# Nanobody replacements against a phage-related minor tail protein

Target, the phage-related minor tail protein of Mannheimia haemolytica: MATGASSEDMAKIAISSMQQFGIKEEDIGRALDMAVAAGQAGSFELAYMASWLPQQMAAAKQAGLSSIEGFERLLIANQQARVTAGTSDEAGNNLVNLLGKITAKETNERFKNIEYKSVEDQT

Starting nanobody binder, numbered sequentially along its chain: QVQLQESGGGLVQAGGSLRLSCAASGNLRSFDAVGWYRQAPGKEREFVAGILLTTPLYADSVKGRFTISRDNAKNTVYLQMNSLKPEDTAVYYCAALRANEEPGYWGQGTQVTVSS

Folding the sequences together gives this model.
């Protein structure tokens, strides 16, 4: 268990990973170890994971992403978003927005609306 | 305006493999997510695999069987599909998305048919 991590932060991550990604009790310790390691290796810190992962997992779940493998990939994505963002909150929010777009009905129906983009000034 | 063009679809027996390609007319690095969706007959379009920033993501139904990759020099995204099943039969669409822009960009699709 990483030193310096708040027990509240760890609990938030654990509860949401179970609720959103269906991560089973037997795998929670491993999921938390991944989160701690990612925060130590990258600039997206554990406290911000507690703030953003619940919302991110909810959005990613709708894309069919789940389990501990999906959780690990989400941790990696946050570190990558942090490289180009000015703050961890910006990174977290950007990732929520992207995840929402992946599953949005508008994105799934975008093919139907390509012609509307070319006629945008008629309304 | 960016155009996406899929290739590599076709007919394959169950257990076989196909590799899909998506070539972009614009710089794929400018997108925050690139990836693949599919639509089977009578079903809604669903996410298959994507690269979110630099991190690959996979739908549970294809995990372990499909691999997504990107070649920035060729401006191309690939989907390696192994251990194909009849339920993978669908039209596969390439898509590219930006966080600050709607709607995303889509290809015309390529048919994948997996026979038993």

All structures and outcomes here are computed predictions, and none comes from an experiment.

## Glu102→Gly

What happens when the binder's CDR3 loses this side chain?

The prediction is essentially unchanged, so the starting sequence remains the working design. Glycine gives up packing and a salt bridge with target Lys101, but also removes a negative charge near target Glu106. These effects may cancel.

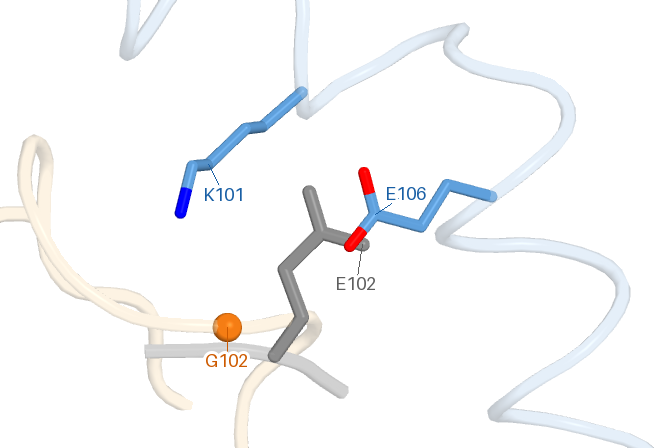
Glu102→Gly beside target Lys101 and Glu106, with the old side chain gray, the new one orange and target residues blue. In every panel, a dashed line is a polar contact in that particular model; the discussion ignores those that don't recur across predictions.

## Pro103→Gly

Does it matter if CDR3 trades proline for flexible glycine?

No appreciable change is predicted, and proline stays. It only grazes target Arg110, while glycine makes no lasting contact, so little seems to be at stake.

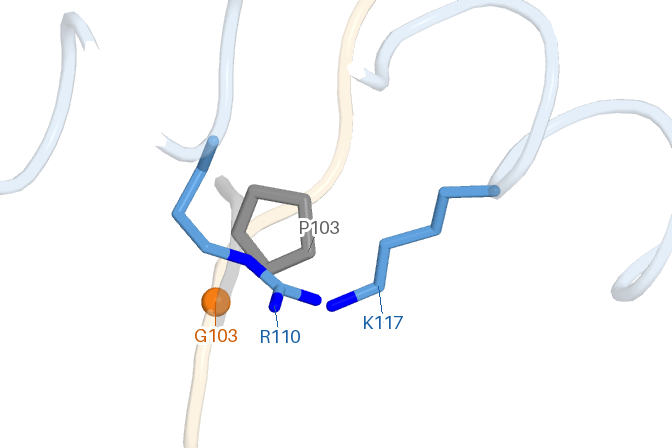
Pro103→Gly with target Arg110 and Lys117.

## Thr55→Val

What follows from swapping this CDR2 hydroxyl for a methyl group?

A predicted gain makes this mutant the working design. Threonine packs against target Arg73 and Ile76, and valine adds Ala77. This largely nonpolar stretch of helix probably prefers a fully nonpolar partner.

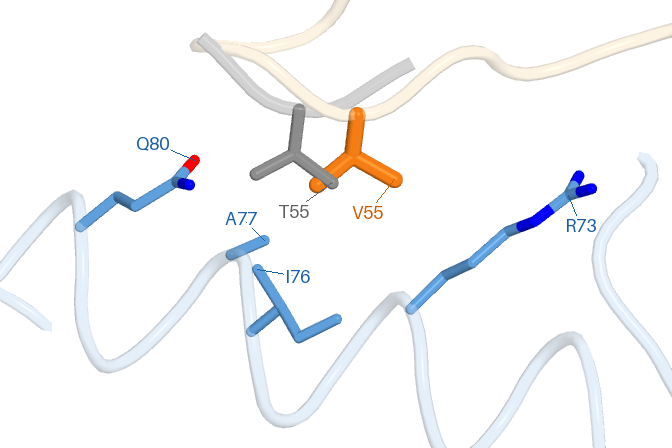
Thr55→Val with target Arg73, Ile76, Ala77 and Gln80.

## Val55→Asp

How does a negative charge fare at the same position?

The predicted loss is large, and valine stays. The binder can no longer be placed reliably on the target. Although target Arg73 is nearby, burying a carboxylate against Ile76 and Ala77 is probably too costly.

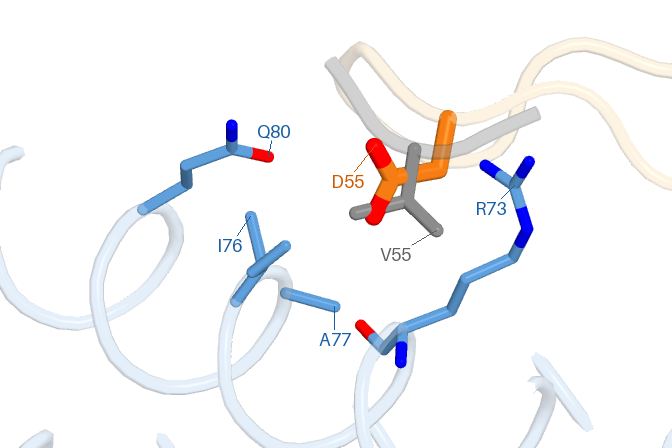
Val55→Asp with target Arg73, Ile76, Ala77 and Gln80.

## Val55→Ile and Pro56→Ser

What do these neighboring CDR2 replacements do together?

They leave the prediction about level, and neither is kept. Of valine's three target partners, isoleucine retains only Ala77. Serine, like proline, just brushes target Arg73. The tolerated pair fits a nonpolar preference at binder position 55.

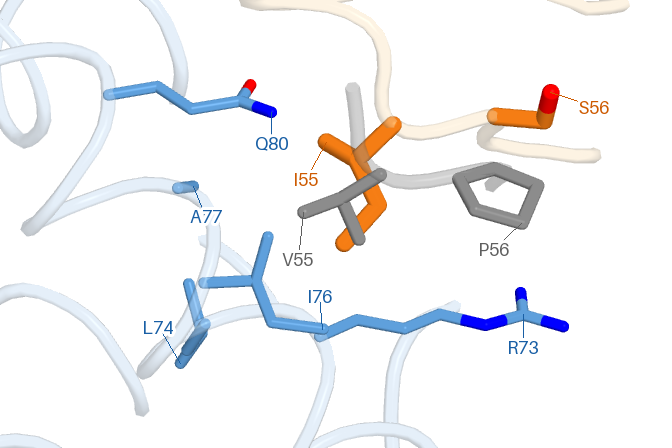
Val55→Ile and Pro56→Ser with target Arg73, Leu74, Ile76, Ala77 and Gln80.

## Thr54→Ser

How does CDR2 respond to losing this methyl group?

Neither gain nor loss is predicted, so threonine stays. It packs against target Gln80 and hydrogen-bonds to it through both backbone and side chain, whereas serine hardly reaches it. Binder Leu53 picks up target Leu98, perhaps compensating.

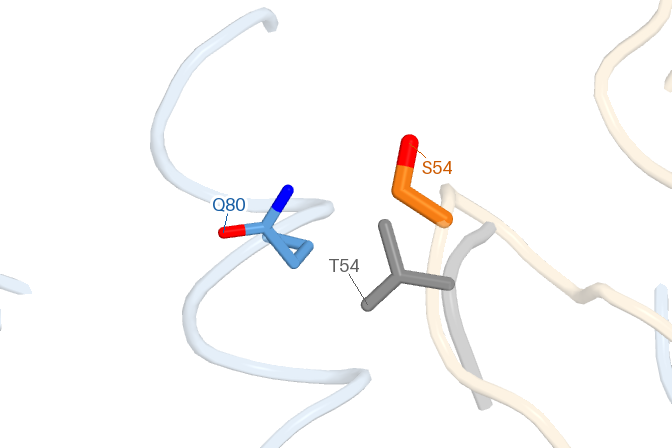
Thr54→Ser with target Gln80.

## Thr54→Arg and Glu101→Asp

What comes of a positive charge in CDR2 and a shorter acid in CDR3?

The mutant is predicted to match the working design and is set aside. Arg54 loses the hydrogen bonds to target Gln80, and binder Asp101 and Ala99 lose backbone bonds to target Lys101. New packing, including binder Phe47 against target Ala63, may offset this.

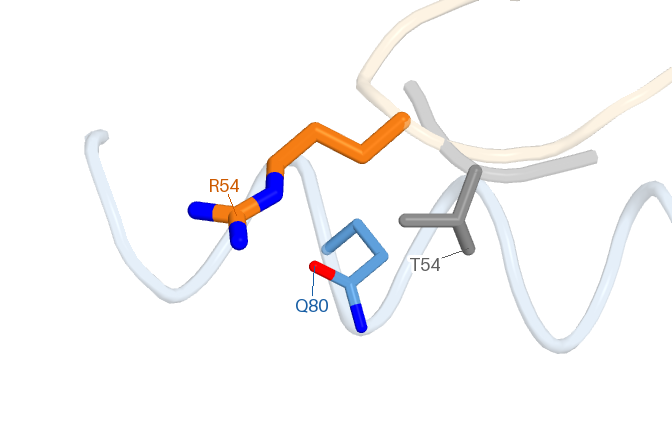
Thr54→Arg with target Gln80.

## Thr54→Ser and Asn100→Gln

What if serine in CDR2 accompanies a longer amide in CDR3?

The prediction holds steady, and neither is carried forward. Glutamine hydrogen-bonds to target Asn94, which asparagine only skims, while serine again lets go of target Gln80. The new bond brings no evident net benefit.

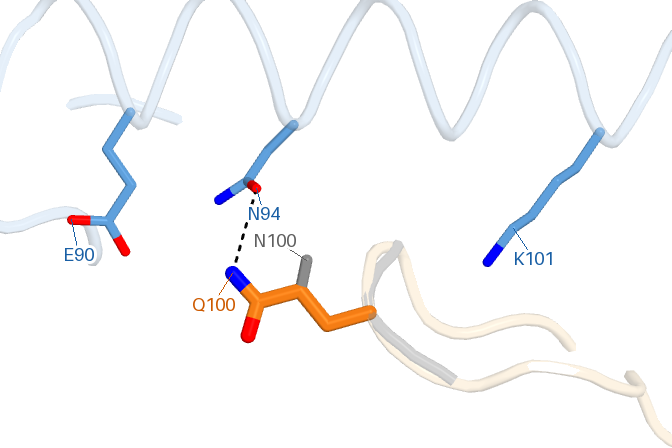
Asn100→Gln with target Glu90, Asn94 and Lys101.

## Tyr58→His

How does a smaller ring perform at this CDR2 position?

It brings a predicted gain and joins the working design. Both rings make only glancing contact with target Ala63 and Gly64. Binder Phe47 gains packing against target Thr103, but that also occurs with the neutral Val55→Ile and Pro56→Ser pair, so the contacts leave this result unexplained.

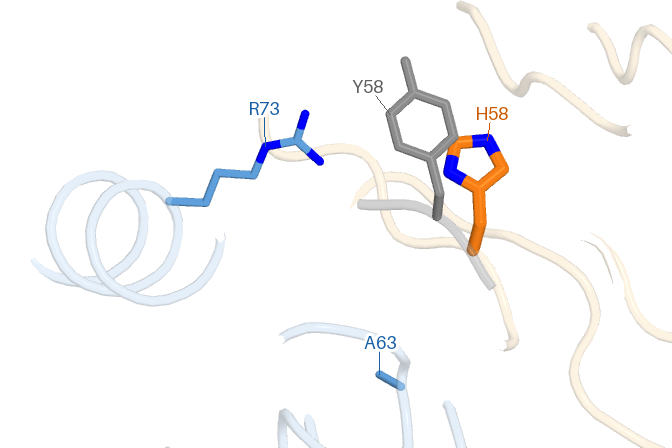
Tyr58→His with target Ala63 and Arg73.

## Leu53→Phe

What does an aromatic side chain do here in CDR2?

The result is a predicted gain, and phenylalanine is kept. It retains leucine's packing against target Ala77, Gln80 and Ala81 and also reaches Leu98. The broad ring plausibly fills the space between two target helices better. Binder Ala33 and Leu52 also gain contact with target Ile102.

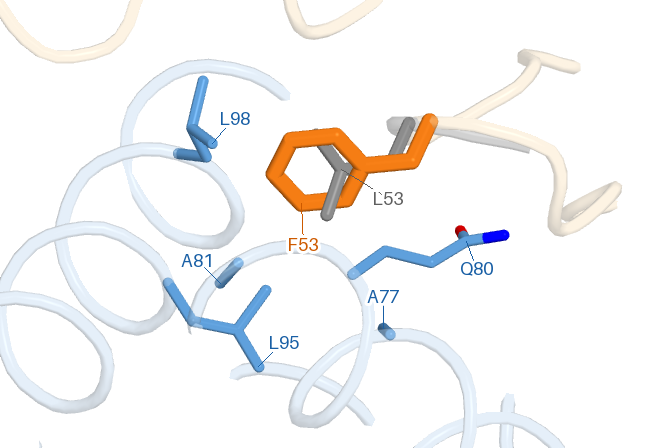
Leu53→Phe with target Ala77, Gln80, Ala81, Leu95 and Leu98.

## Thr54→Ala

What is the effect of trimming this side chain to a methyl group?

A loss is predicted, so threonine stays. Alanine keeps the backbone hydrogen bond to target Gln80 but loses the side-chain bond and packing. Earlier serine and arginine mutants shed these without penalty, so the contacts alone cannot explain it. This spot may simply prefer a polar side chain.

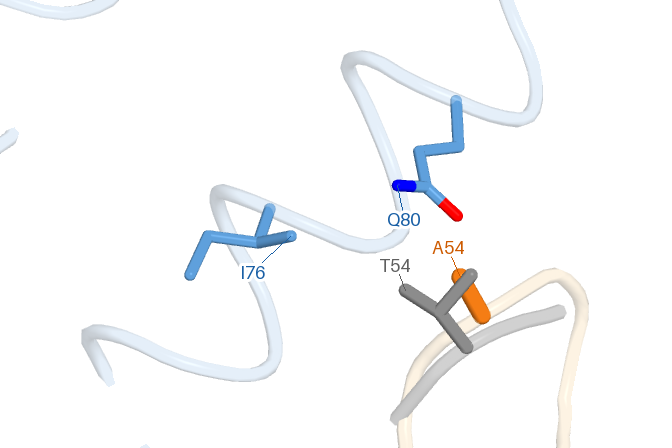
Thr54→Ala with target Ile76 and Gln80.

## Pro103→Gly

How does this CDR3 replacement behave in the present working design?

It makes no real predicted difference and is dropped. Either residue only grazes target Arg110. Binder Arg45 gains a backbone hydrogen bond to target Asn108, while binder Glu102 loses its salt bridge to target Lys101, possibly an even trade.

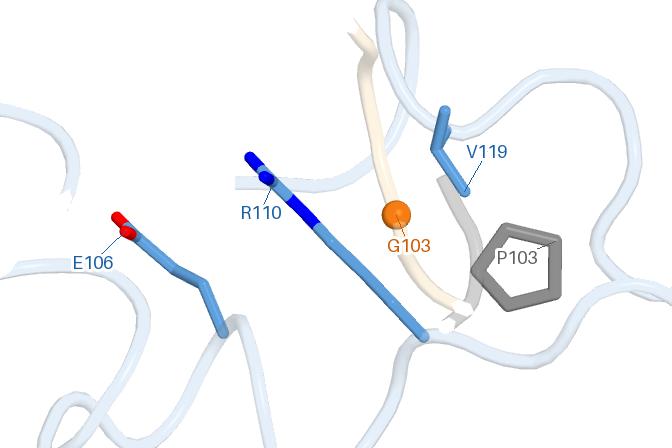
Pro103→Gly with target Glu106, Arg110 and Val119.

## Thr54→Ser and Glu102→Asp

What happens when both side chains are shortened by a carbon?

The predicted outcome is a tie, leaving the working design as it is. Serine keeps both hydrogen bonds to target Gln80 this time, and aspartate keeps the salt bridge to target Lys101. Both lose packing, perhaps balanced by aspartate avoiding the like charge of target Glu106.

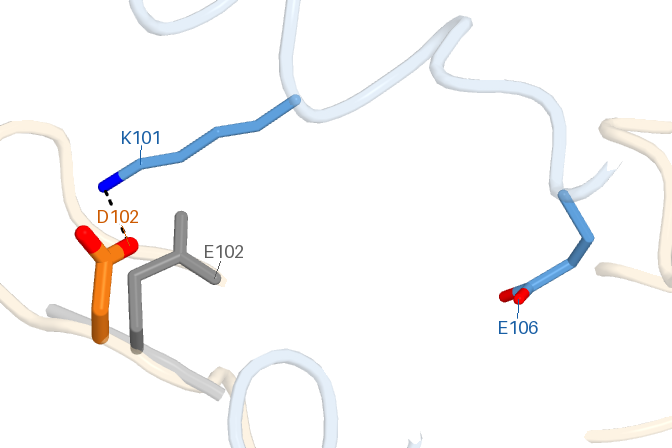
Glu102→Asp with target Lys101 and Glu106.

## Leu52→Phe and Thr54→Ser

How does CDR2 fare with another ring alongside serine?

The pair yields a predicted gain, and both enter the working design. Phe52 packs against target Leu98 and Ile102, giving up leucine's contacts with Leu95 and Leu99, and Ser54 has no stable partner. Elsewhere, binder Ala33 moves from target Ile102 to Leu98, and binder Glu44 hydrogen-bonds to target Asn108.

The interface may be settling into a better fit. Serine's earlier neutrality points toward phenylalanine as the cause, but no mutant tests Leu52→Phe alone.

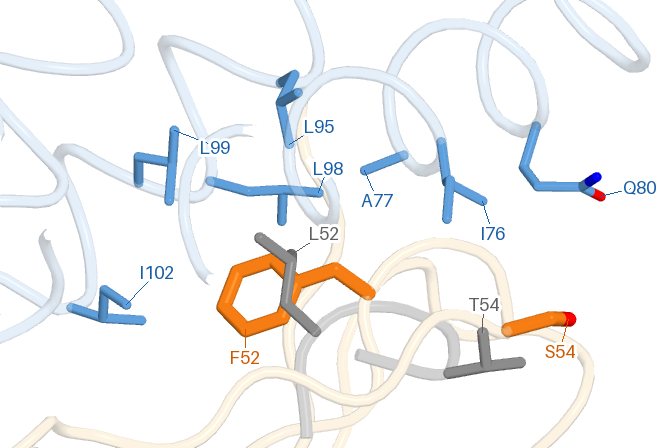
Leu52→Phe and Thr54→Ser with target Ile76, Ala77, Gln80, Leu95, Leu98, Leu99 and Ile102.

## Phe53→Leu

With a ring at binder position 52, what does restoring leucine next door do?

It causes a large predicted loss, so Phe53 stays. Its ring spans target Gln80, Ala81, Leu95 and Leu98, whereas leucine meets only Ala77 and Leu98. Binder Phe52 picks up target Leu95 and Leu99, but apparently cannot substitute for a ring bridging the two helices.

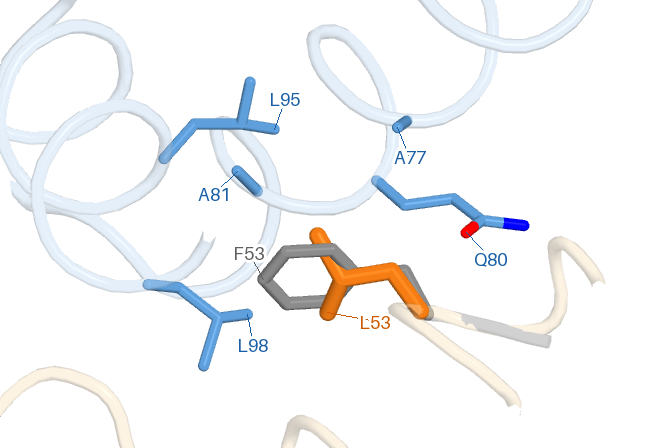
Phe53→Leu with target Ala77, Gln80, Ala81, Leu95 and Leu98, the old binder overlaid on the new pose.

## Phe52→Trp and Ala59→Ser

What do a larger ring and an added hydroxyl bring to CDR2?

A large loss is predicted, and neither is kept. Tryptophan adds target Leu95 and Leu99 to phenylalanine's partners, while serine, like alanine, only skirts target Ala63, Gly64 and Leu65. Binder Phe47 and Leu57 both lose target Leu65. The bulkier ring may be displacing the binder, though serine's share cannot be separated.

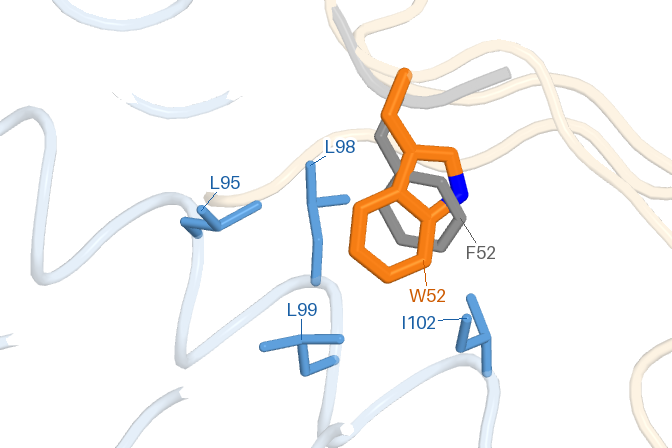
Phe52→Trp with target Leu95, Leu98, Leu99 and Ile102.

## What this target wants from a binder

The best design carries Leu52→Phe, Leu53→Phe, Thr54→Ser, Thr55→Val and Tyr58→His. It shows a large predicted gain over the start, with a confidently modelled interface.

Final sequence: QVQLQESGGGLVQAGGSLRLSCAASGNLRSFDAVGWYRQAPGKEREFVAGIFFSVPLHADSVKGRFTISRDNAKNTVYLQMNSLKPEDTAVYYCAALRANEEPGYWGQGTQVTVSS

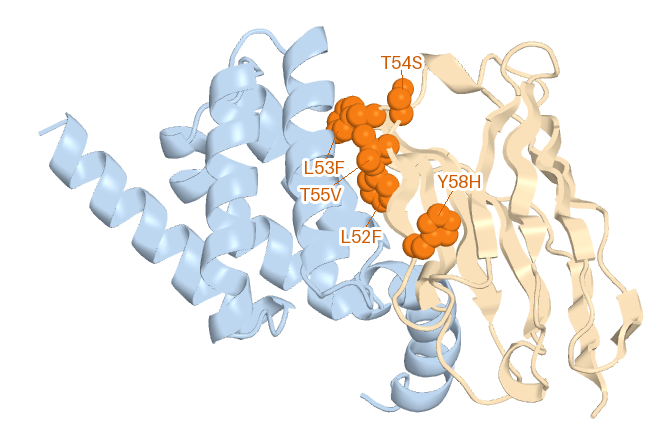
The final complex, with the target pale blue, the binder pale orange and side chains that differ from the start as orange spheres.

The predictions favor close nonpolar packing from CDR2. Binder Phe53 bridges target Gln80 and Ala81 to Leu95 and Leu98, Phe52 covers target Leu98 and Ile102, and Val55 lies against target Ile76, Ala77 and Gln80. Serine or threonine suits binder position 54, and histidine is preferred to tyrosine at 58 for unclear reasons.

Untested binder residues complete the modelled interface. Tyr37, Phe47 and Leu57 supply packing around target Ile102 and Leu65, while Glu44, Asp60 and Lys63 make polar contacts with target Asn108, Ser66 and Glu69, respectively. The CDR3 backbone hydrogen-bonds to target Lys101, though the replacements tried in that loop make little difference.

The predictions argue against aspartate at binder position 55, leucine at 53, alanine at 54, and tryptophan at 52 combined with serine at 59. They favor side chains that fit their patch of the target, since touching more residues does not by itself improve a design.